# Fitting an antibody to a cupin surface

The binder covers a patch of strands, loops and a little helix on a cupin domain-containing protein from Aurantimonas. Hydrophobic side chains share this surface with acidic residues and exposed backbone. The binder is an antibody Fv, made of heavy and light variable domains.

Target sequence: MLIKDHNDGVLEKWRDGVMTQMRVSAVTGAHQICVFEQWCEKGLGAPTHHHAVEEILEVMGGTAEIHVGSETVVVTANQSVLIPAGARHGFRNVGDDILHVRATIASPIFEGRYEDESEQTRRWVPEF

Starting design: VH: QVQLQESGPGLVKPSQTLSLTCSFSGFSANNYDYEIGWIRQPSGKGLEWLAYIKWDDDKNYNPSLKSRLTISKDTSKNQVSLKITSVTAADTAVYFCARNFIRGFRYWGQGTLVTVSS VL: DIQMTQSTSSLSASVGDRVTITCRASQRINKKVAWYQQKPGKAVKLLIYYENFLASGVPSRFSGSGSGTDYTLTISSLQQEDFATYFCQQANKKPITFGQGTKLEIK

Computed backbone of the complex, before any changes:
Amino acid sequence: MLIKDHNDGVLEKWRDGVMTQMRVSAVTGAHQICVFEQWCEKGLGAPTHHHAVEEILEVMGGTAEIHVGSETVVVTANQSVLIPAGARHGFRNVGDDILHVRATIASPIFEGRYEDESEQTRRWVPEF
Amino acid sequence: QVQLQESGPGLVKPSQTLSLTCSFSGFSANNYDYEIGWIRQPSGKGLEWLAYIKWDDDKNYNPSLKSRLTISKDTSKNQVSLKITSVTAADTAVYFCARNFIRGFRYWGQGTLVTVSS
Amino acid sequence: DIQMTQSTSSLSASVGDRVTITCRASQRINKKVAWYQQKPGKAVKLLIYYENFLASGVPSRFSGSGSGTDYTLTISSLQQEDFATYFCQQANKKPITFGQGTKLEIK
């Protein structure tokens, strides 16, 4: 049985104004899923990208504008969005508070392809 | 806009209980991520952390003061409260509430002065 | 308890100067340090958290660095509005503790 105290995780700079912390992944012994959290300054978040696996994006605090395909919704705490495998999606903080999200991804690592970034494929090897 | 505002009695007599309230806006007490702490500053001195309370009601107290401190929250009013029993002149300070994010107190109230005097 | 020591209580500097304020922890704190600015009559302002992450709305002339027990706040080109008292704070272990403060004054 593996127990992970989330206070022991390492906070990483994902991009300017977006901090990230891996909770569960291949690095902690997972084989099929990962869970990570992000904190986003006002106006910031994830640019449009996609990945081959399903994602659940949950808002823990703050207010997110989330787009999936051609649809856009505003999501607040205690709400989540199911992102189908392969669907283009992104989000941004549209509130005045820090946006705090939790992502659950049907893969033991995060790997995504961005549309309008200098890096088209991003694979995360979290620090521990 | 995230705001925190302290309210307190201003003047308290020695041996009485000091009660402080932090009212917050711009985020909900129903969020799954807030941590609100109390910090005090005696005149011309440094900052002393007193306690925090998290969204899940997890609480933590400065061990040097723990026997005199009680922190609580009222989610229906977006308020966090701190009580300090058996006050003395050493408890005279400006009292701040602040919201902690990822190992730093990002949002602070302006503080409320409490004087303990006969 | 982890003590945070700011060995300099007061520092005089001129506008345009590069200023470094230091903070030493009594034990390793794994970069779990924050820096704050306090001006009389104003709310305390977070500048840096987790060693070198800049809080939103804080000018880029502020930066943090350090590891182990030794941490610094740097102001690369001092501005008139930067004259204030600066505190460090560790968040590695309870109780949360602050440095005594360094007052930055006009030379």
């Amino acid at each position: 049985m593996l127990i992970k105290d989330h206070n022991d995780g390492v906070l990483e700079k994902w991009r300017d104004g977006v901090m990230t912390q891996m909770r569960v992944s291949a690095v902690t012994g997972a084989h099929q899923i990962c869970v990570f959290e992000q904190w986003c300054e006002k106006g910031l978040g994830a640019p449009t990208h996609h990945h081959a696996v399903e994602e659940i994006l949950e808002v823990m605090g703050g207010t997110a504008e989330i787009h999936v395909g051609s649809e856009t919704v505003v999501v607040t705490a205690n709400q989540s969005v199911l992102i189908p495998a392969g669907a283009r999606h992104g989000f941004r903080n549209v509130g005045d508070d820090i946006l705090h999200v939790r992502a659950t991804i049907a893969s033991p690592i995060f790997e995504g392809r961005y549309e309008d970034e200098s890096e088209q494929t991003r694979r995360w090897v979290p620090e521990f | 806009q995230v705001q925190l505002q302290e309210s307190g009695p201003g003047l308290v007599k020695p041996s009485q209980t000091l009660s402080l309230t932090c009212s917050f806006s711009g985020f909900s007490a129903n969020n799954y991520d807030y941590e609100i702490g109390w910090i005090r500053q005696p005149s011309g001195k440094g900052l002393e952390w007193l306690a925090y309370i998290k969204w899940d009601d997890d609480k933590n107290y400065n061990p040097s003061l723990k026997s005199r401190l009680t922190i609580s929250k009222d989610t229906s009013k977006n308020q966090v409260s701190l009580k300090i029993t058996s006050v003395t002149a050493a408890d005279t300070a400006v009292y701040f509430c602040a919201r902690n994010f990822i190992r730093g107190f990002r949002y602070w109230g302006q503080g409320t002065l409490v004087t303990v005097s006969s | 308890d982890i003590q945070m020591t700011q060995s300099t209580s007061s520092l005089s500097a001129s506008v345009g100067d590069r200023v470094t304020i230091t903070c030493r922890a009594s034990q390793r704190i794994n970069k779990k340090v924050a820096w704050y600015q306090q001006k009389p009559g104003k709310a305390v302002k977070l500048l840096i958290y987790y060693e070198n992450f800049l809080a939103s709305g804080v000018p880029s002339r502020f930066s943090g660095s350090g590891s182990g027990t030794d941490y610094t706040l740097t102001i690369s080109s001092l501005q008139q509005e930067d004259f204030a008292t600066y505190f460090c704070q560790q968040a590695n272990k309870k109780p949360i503790t602050f440095g005594q403060g360094t007052k930055l004054e006009i030379k």

All structures and outcomes here are computed predictions, untested by experiment. Binder residues carry H: or L: for the heavy or light chain, and target residues have no prefix. Numbering is sequential along each chain and follows no antibody scheme.

At the start, H:Phe101 and H:Ile102 in the CDR-H3 loop together cover Leu11, Trp39 and Ile98. Beside them, H:Arg99 forms a salt bridge with Asp97, as H:Arg106 does with Glu41. CDR-H1 meets Met60, Asn78 and His100, while CDR-L2 lies around Leu11 and Met19. Each round changes the parent, the best design so far, and is compared with it.

## Round 1

Problem: Does H:p.Phe27Asp/H:p.Asp33Leu/L:p.Ser56Gly reduce binding to the target?

Solution: Yes, predicted binding falls sharply, and the parent stays. In the parent, H:Asp33 hydrogen-bonds to His100, L:Ser56 rests against Glu41, and H:Phe27 grazes Asp97. Leucine cannot make that hydrogen bond, and H:Asp27 might repel Asp97, but the variant cannot be placed reliably, so these explanations are guesses.

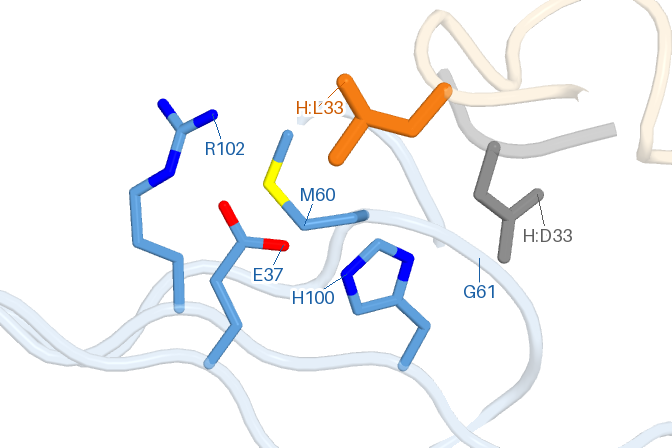
H:p.Asp33Leu near Met60 and His100, with the old side chain gray, the new one orange and target residues blue. Dashes in these pictures mark polar contacts in a single prediction; the discussion ignores those that don't recur across predictions.

## Round 2

Problem: What happens to binding if we go with H:p.Phe105Leu/L:p.Asn52Glu?

Solution: It is predicted to improve, and both changes are carried forward. These positions, in CDR-H3 and CDR-L2, make no lasting contact with the target before or after, so contacts do not explain the gain.

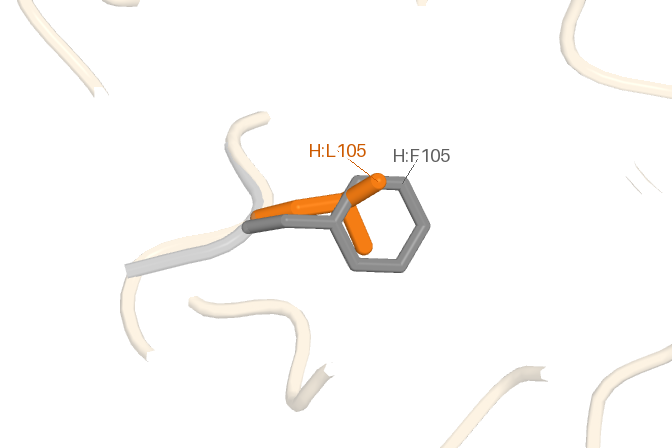
H:p.Phe105Leu, with no target residue near enough to draw.

## Round 3

Problem: How's binding affected by H:p.Trp55Ser/H:p.Ile102Leu/L:p.Ile29Val?

Solution: Positively, by prediction, and this becomes the parent. H:Leu102 covers Leu11, Met19 and Trp39 as isoleucine did, keeping a hydrophobic side chain on a hydrophobic patch. The other changed positions have no stable contacts.

Elsewhere, H:Asn31 moves from Gly61 to Gly62 and hydrogen-bonds to its backbone, while H:Tyr32 and H:Gln1 lose backbone bonds to Met60 and Asp96, respectively. This reseating of CDR-H1 may help, but no single change can be credited.

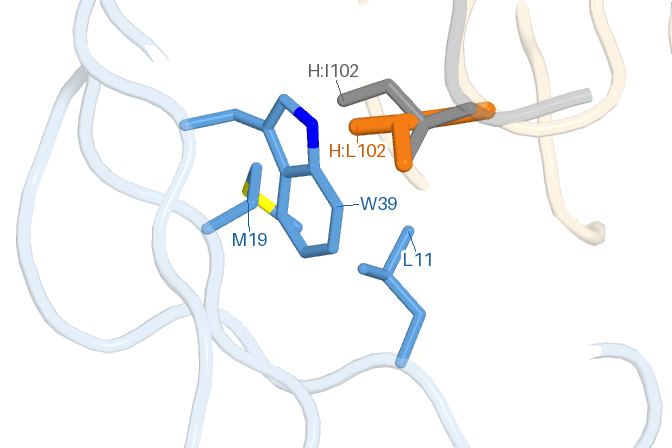
H:p.Ile102Leu beside Leu11, Met19 and Trp39.

## Round 4

Problem: Does H:p.Arg99Asn/H:p.Arg106Lys/L:p.Tyr49Pro reduce binding to the target?

Solution: Yes, the predicted loss is large, and the parent stays. No dependable binding arrangement emerges. Neutral asparagine cannot keep the salt bridge to Asp97. Lysine keeps its charge but may fit Glu41 and Ile98 less well than arginine, and proline removes a framework ring that lies against Leu11. Any of these could contribute.

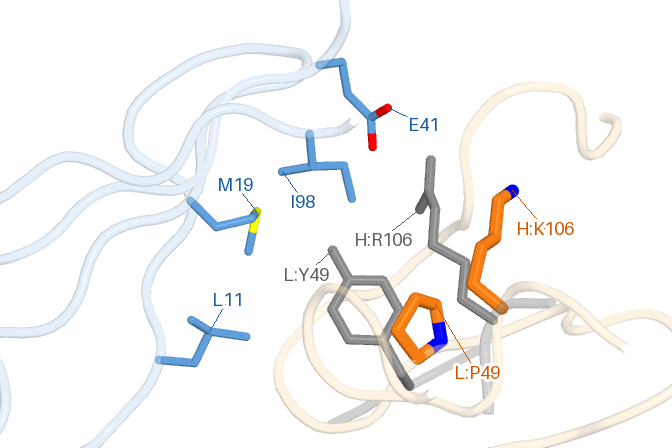
H:p.Arg106Lys/L:p.Tyr49Pro laid onto the parent's pose, with Leu11, Met19, Glu41 and Ile98.

## Round 5

Problem: What happens to binding if we go with H:p.Asn31Asp/L:p.Asn92Tyr?

Solution: Predicted binding gets weaker, so neither change is kept. H:Asn31 hydrogen-bonds to Thr63 and the backbones of Gly62 and Ala77. Aspartate, which lacks the amide's hydrogen donor, still bonds to Gly62 but loses the backbone-to-backbone pairing there, along with Thr63 and Ala77. Its negative charge also sits near Asp97.

Neighboring H:Tyr32 slides from Gly61, Gly62 and Asp96 toward Met60 and Asn78. Since L:Tyr92 only brushes Asn7 and Asp8, the disturbed CDR-H1 is the likelier cause.

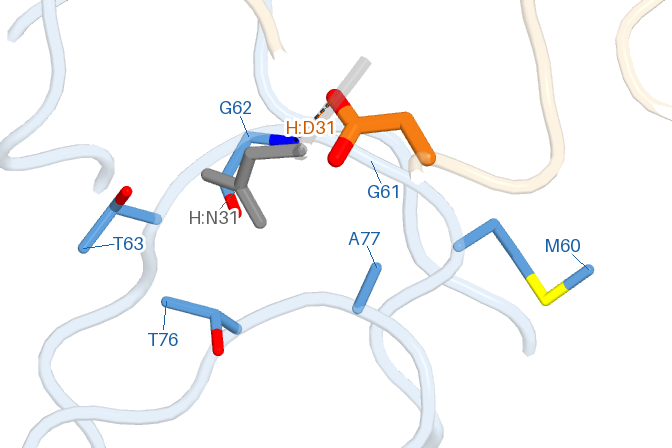
H:p.Asn31Asp near Gly61, Gly62, Thr63 and Ala77.

## Round 6

Problem: How's binding affected by H:p.Asn31Tyr/H:p.Arg103Ala/L:p.Glu52Lys?

Solution: Negatively, as modelled, and the parent stays. H:Tyr31 leans on Gly62 without any of asparagine's hydrogen bonds, and H:Ala103 gives up arginine's bond to the Asn7 backbone. L:Lys52, like the glutamate it replaces, has no lasting contact. The lost bonds plausibly matter, though their effects cannot be separated.

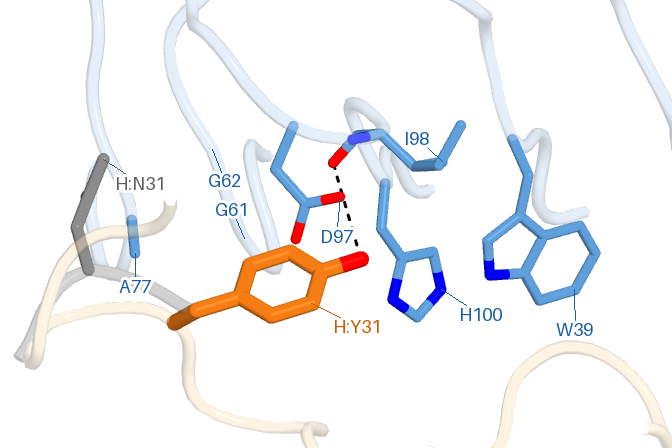
H:p.Asn31Tyr near Gly61, Gly62 and Ala77.

## Round 7

Problem: Does H:p.Asn31Asp/H:p.Asp33Asn/H:p.Asn60Ser reduce binding to the target?

Solution: Yes, it reduces predicted binding, and the changes are dropped. H:Asp31 again loses the backbone pairing with Gly62 and approaches Asp97, while H:Tyr32 shifts to Met60 and Asn78. H:Asn33 bonds to His100, where aspartate only grazed Met60, but this apparently fails to compensate. Position H:60 makes no stable contact either way.

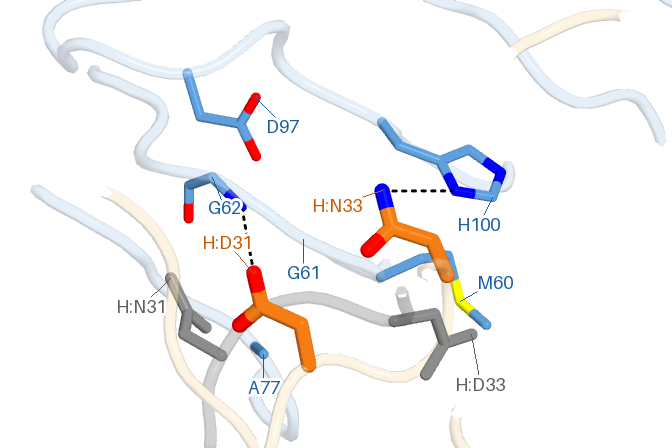
H:p.Asn31Asp/H:p.Asp33Asn near Gly62, Asp97 and His100, with the parent laid onto the new pose.

## Round 8

Problem: What happens to binding if we go with L:p.Lys31Asn/L:p.Ile96Trp?

Solution: Nothing really; predicted binding is roughly unchanged, and the parent stays. Neither position, in CDR-L1 or CDR-L3, engages the target before or after. H:Arg103 gains a hydrogen bond to Asn7 without evident benefit.

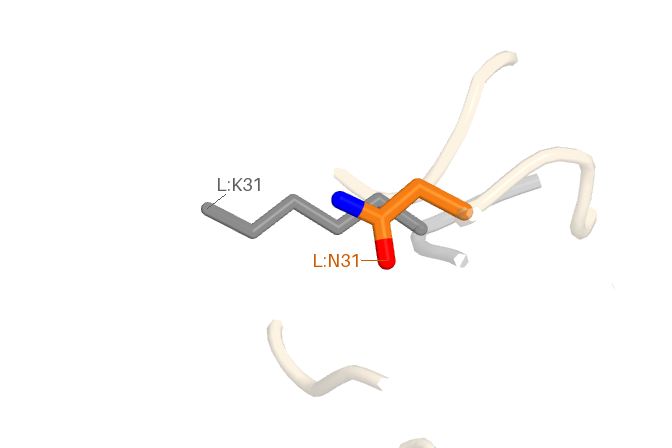
L:p.Lys31Asn, with no target residue within drawing range.

## Round 9

Problem: How's binding affected by H:p.Asn31Asp/H:p.Asp33Asn/L:p.Phe53Tyr?

Solution: Negatively, by prediction, so the parent remains. CDR-H1 rearranges much as in round 7, gaining His100 but losing the Gly62 pairing. In CDR-L2, L:Tyr53 keeps phenylalanine's contacts with Leu11 and Met19, loses Lys13, and adds a hydrogen bond to the Leu11 backbone. The resemblance to round 7 suggests that CDR-H1 is responsible.

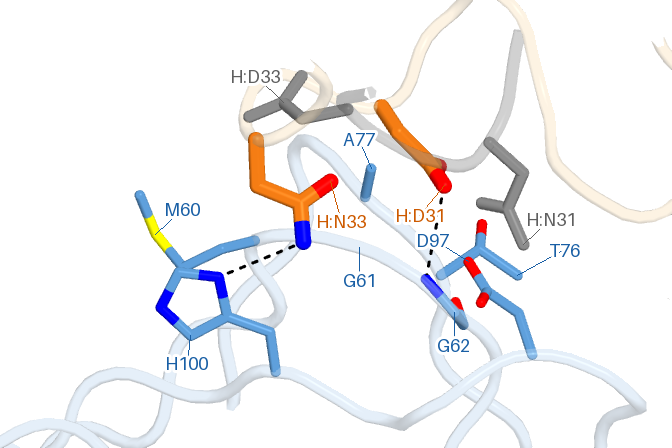
H:p.Asn31Asp/H:p.Asp33Asn near Met60, Gly62, Asp97 and His100.

## Round 10

Problem: Does H:p.Asn31Asp/H:p.Gly104Ser reduce binding to the target?

Solution: No, predicted binding holds, though the parent is retained. This time H:Asp31 keeps the backbone pairing with Gly62, despite losing Thr63 and Ala77, and H:Tyr32 stays put. The loop's seating may therefore matter more than the amide itself.

Position H:104 has no lasting contact as glycine or serine. Nearby, H:Phe101 trades Asp97 for Trp39 and H:Leu102 loses Met19. Whether serine offsets a cost of aspartate is unclear.

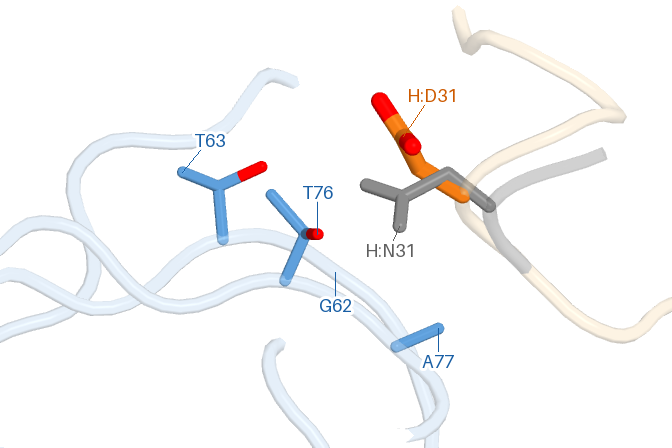
H:p.Asn31Asp beside Gly62, Thr63, Thr76 and Ala77.

## Round 11

Problem: What happens to binding if we go with L:p.Val33Leu/L:p.Ala55Asn/L:p.Asn92Tyr?

Solution: Predicted binding improves, and all three changes enter the parent. Positions L:33 and L:55 form no stable contacts before or after. In CDR-L3, the larger L:Tyr92 just reaches Asp8, which asparagine did not. H:Arg103 gains a bond to Asn7, but that brought no benefit in round 8, so the contacts leave this gain largely unexplained.

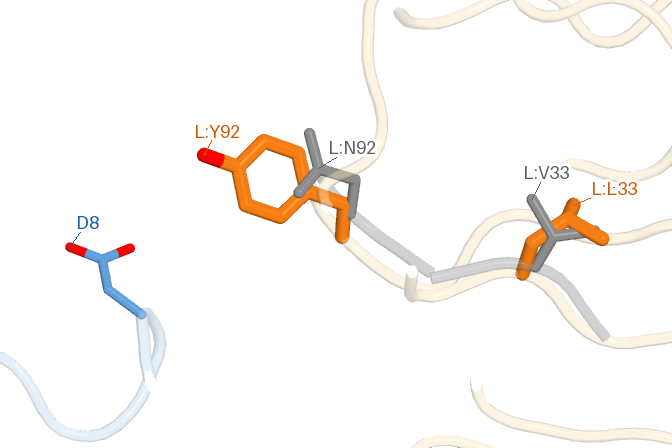
L:p.Asn92Tyr/L:p.Val33Leu, shown with Asp8.

## Round 12

Problem: How's binding affected by H:p.Phe101Gly/H:p.Leu102Val/L:p.Ser56Arg?

Solution: Very negatively, as modelled, and the parent stays. The variant has no reliable placement. Glycine removes the ring lying on Trp39 and Ile98, and valine shortens the side chain covering Leu11, Met19 and Trp39. Lost hydrophobic packing is a likely cause, though a bulky arginine where L:Ser56 skimmed Glu41 could also contribute.

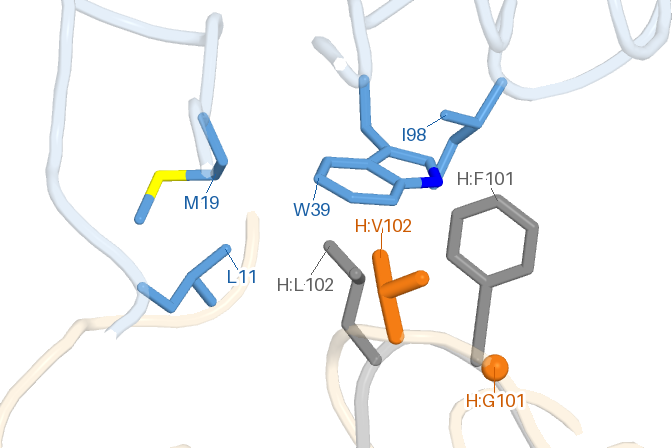
H:p.Phe101Gly/H:p.Leu102Val laid onto the parent's pose, with Leu11, Met19, Trp39 and Ile98.

## Round 13

Problem: Does H:p.Asn31Asp/H:p.Asp57Gly reduce binding to the target?

Solution: Yes, computed binding falls, and both changes are discarded. H:Asp31 settles against Gly61, losing the Gly62 backbone pairing and the bonds to Thr63 and Ala77. H:Tyr32 moves to Met60 and Asn78. Position H:57 in CDR-H2 has no lasting contact either way, which again points to CDR-H1.

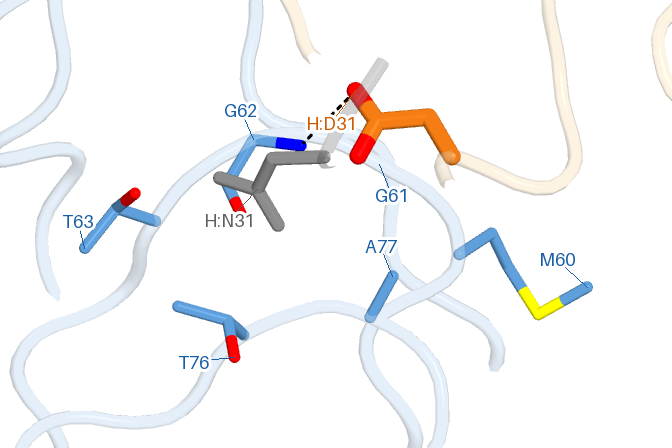
H:p.Asn31Asp near Met60, Gly61, Gly62 and Thr63.

## Round 14

Problem: What happens to binding if we go with H:p.Asn31Asp/L:p.Phe53Tyr/L:p.Lys94Asn?

Solution: Binding is predicted to weaken, so the parent stands. H:Asp31 and H:Tyr32 slip as before, the probable source of the loss. L:Tyr53 bonds to the Leu11 backbone but gives up Glu12 and Lys13. Neither residue at L:94 engages the target.

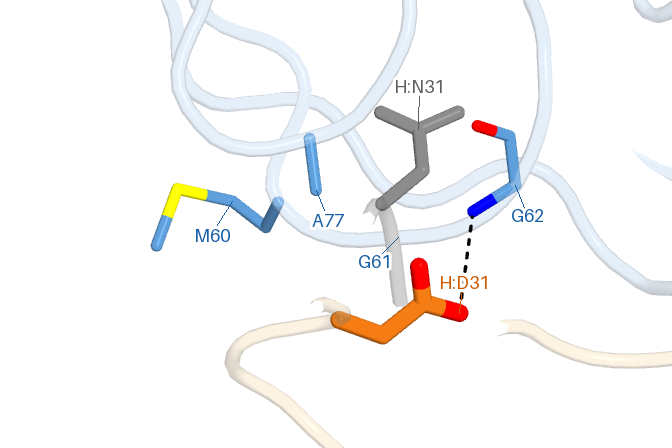
H:p.Asn31Asp near Gly61, Gly62 and Ala77, with the parent laid onto the new pose.

## Round 15

Problem: How's binding affected by H:p.Arg103His/L:p.Ser56Asp?

Solution: It isn't, really, by prediction, and the parent stays. H:His103 loses arginine's bond to Asn7, and L:Asp56 presses a like charge against Glu41, which serine only skimmed. Meanwhile, L:Tyr50 gains a bond to the Leu11 backbone as L:Tyr49 leaves that residue. The apparent penalties may be small or offset.

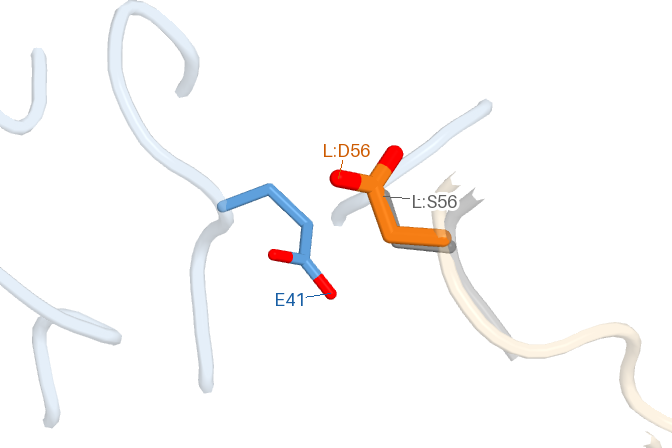
L:p.Ser56Asp beside Glu41.

## Round 16

Problem: Does L:p.Phe53Tyr/L:p.Tyr92Phe reduce binding to the target?

Solution: No, modelled binding holds, and the parent is kept. L:Tyr53 again exchanges Glu12 and Lys13 for a bond to the Leu11 backbone, its ring still covering Leu11 and Met19. L:Phe92 loses the faint touch on Asp8. This tolerance supports the inference that CDR-H1 drives the losses in rounds 9 and 14.

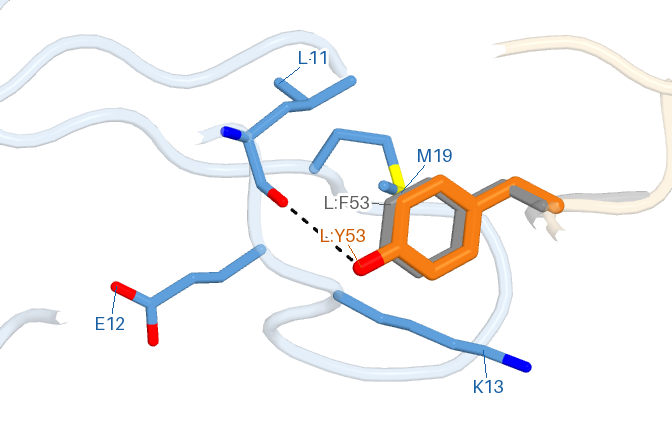
L:p.Phe53Tyr beside Leu11, Glu12, Lys13 and Met19.

## Round 17

Problem: What happens to binding if we go with H:p.Asn31Asp/H:p.Lys59Ile/H:p.Arg103Ala?

Solution: Predicted binding gets weaker, and the parent stays. H:Asp31 loses the Gly62 pairing, H:Tyr32 shifts to Met60, and H:Ala103 no longer reaches Asn7. Position H:59 has no stable contact in either form. Losing the Asn7 bond from H:103 was tolerated in round 15, making CDR-H1 the stronger suspect.

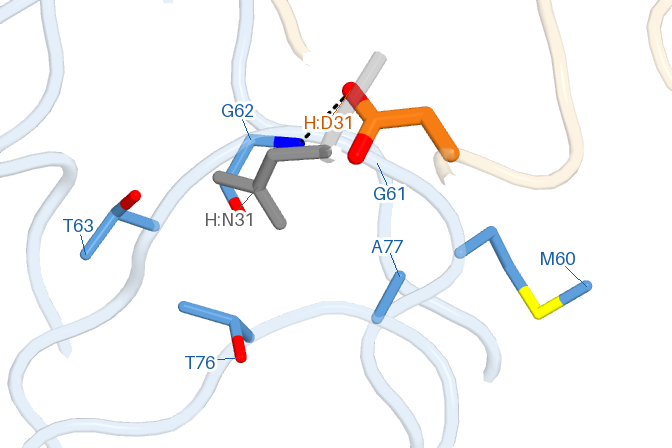
H:p.Asn31Asp with Gly61, Gly62, Thr63 and Ala77.

## What this target wants

The best design comes from round 11 and carries the changes of rounds 2, 3 and 11. It is predicted to bind far better than the start, with a confidently modelled interface.

Final design: VH: QVQLQESGPGLVKPSQTLSLTCSFSGFSANNYDYEIGWIRQPSGKGLEWLAYIKSDDDKNYNPSLKSRLTISKDTSKNQVSLKITSVTAADTAVYFCARNFLRGLRYWGQGTLVTVSS VL: DIQMTQSTSSLSASVGDRVTITCRASQRVNKKLAWYQQKPGKAVKLLIYYEEFLNSGVPSRFSGSGSGTDYTLTISSLQQEDFATYFCQQAYKKPITFGQGTKLEIK

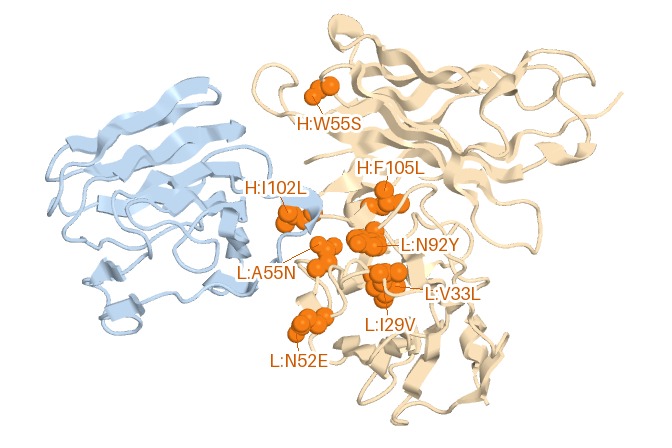
The final complex, with the target pale blue, the binder pale orange and side chains that differ from the start as orange spheres.

The predictions favor substantial hydrophobic side chains, H:Phe101 and H:Leu102, over Leu11, Met19, Trp39 and Ile98. Positive charges flank them, with H:Arg99 facing Asp97 and H:Arg106 facing Glu41. Aromatic rings at L:49, L:50 and L:53 cover Leu11, and either phenylalanine or tyrosine appears acceptable at L:53.

They also favor a neutral amide at H:31, with its backbone paired to Gly62 and with H:Tyr32 seated against Gly61, Gly62, Asp96 and Asp97. Contacts with Asn7 and Asp8 seem more negotiable, and some gains involve positions that make no lasting contact.

The predictions argue against stripping down the hydrophobic center or disrupting the salt bridges, although that evidence comes only from combined changes. They also discourage tyrosine or aspartate at H:31, which accompany weaker predicted binding whenever the Gly62 backbone pairing is lost.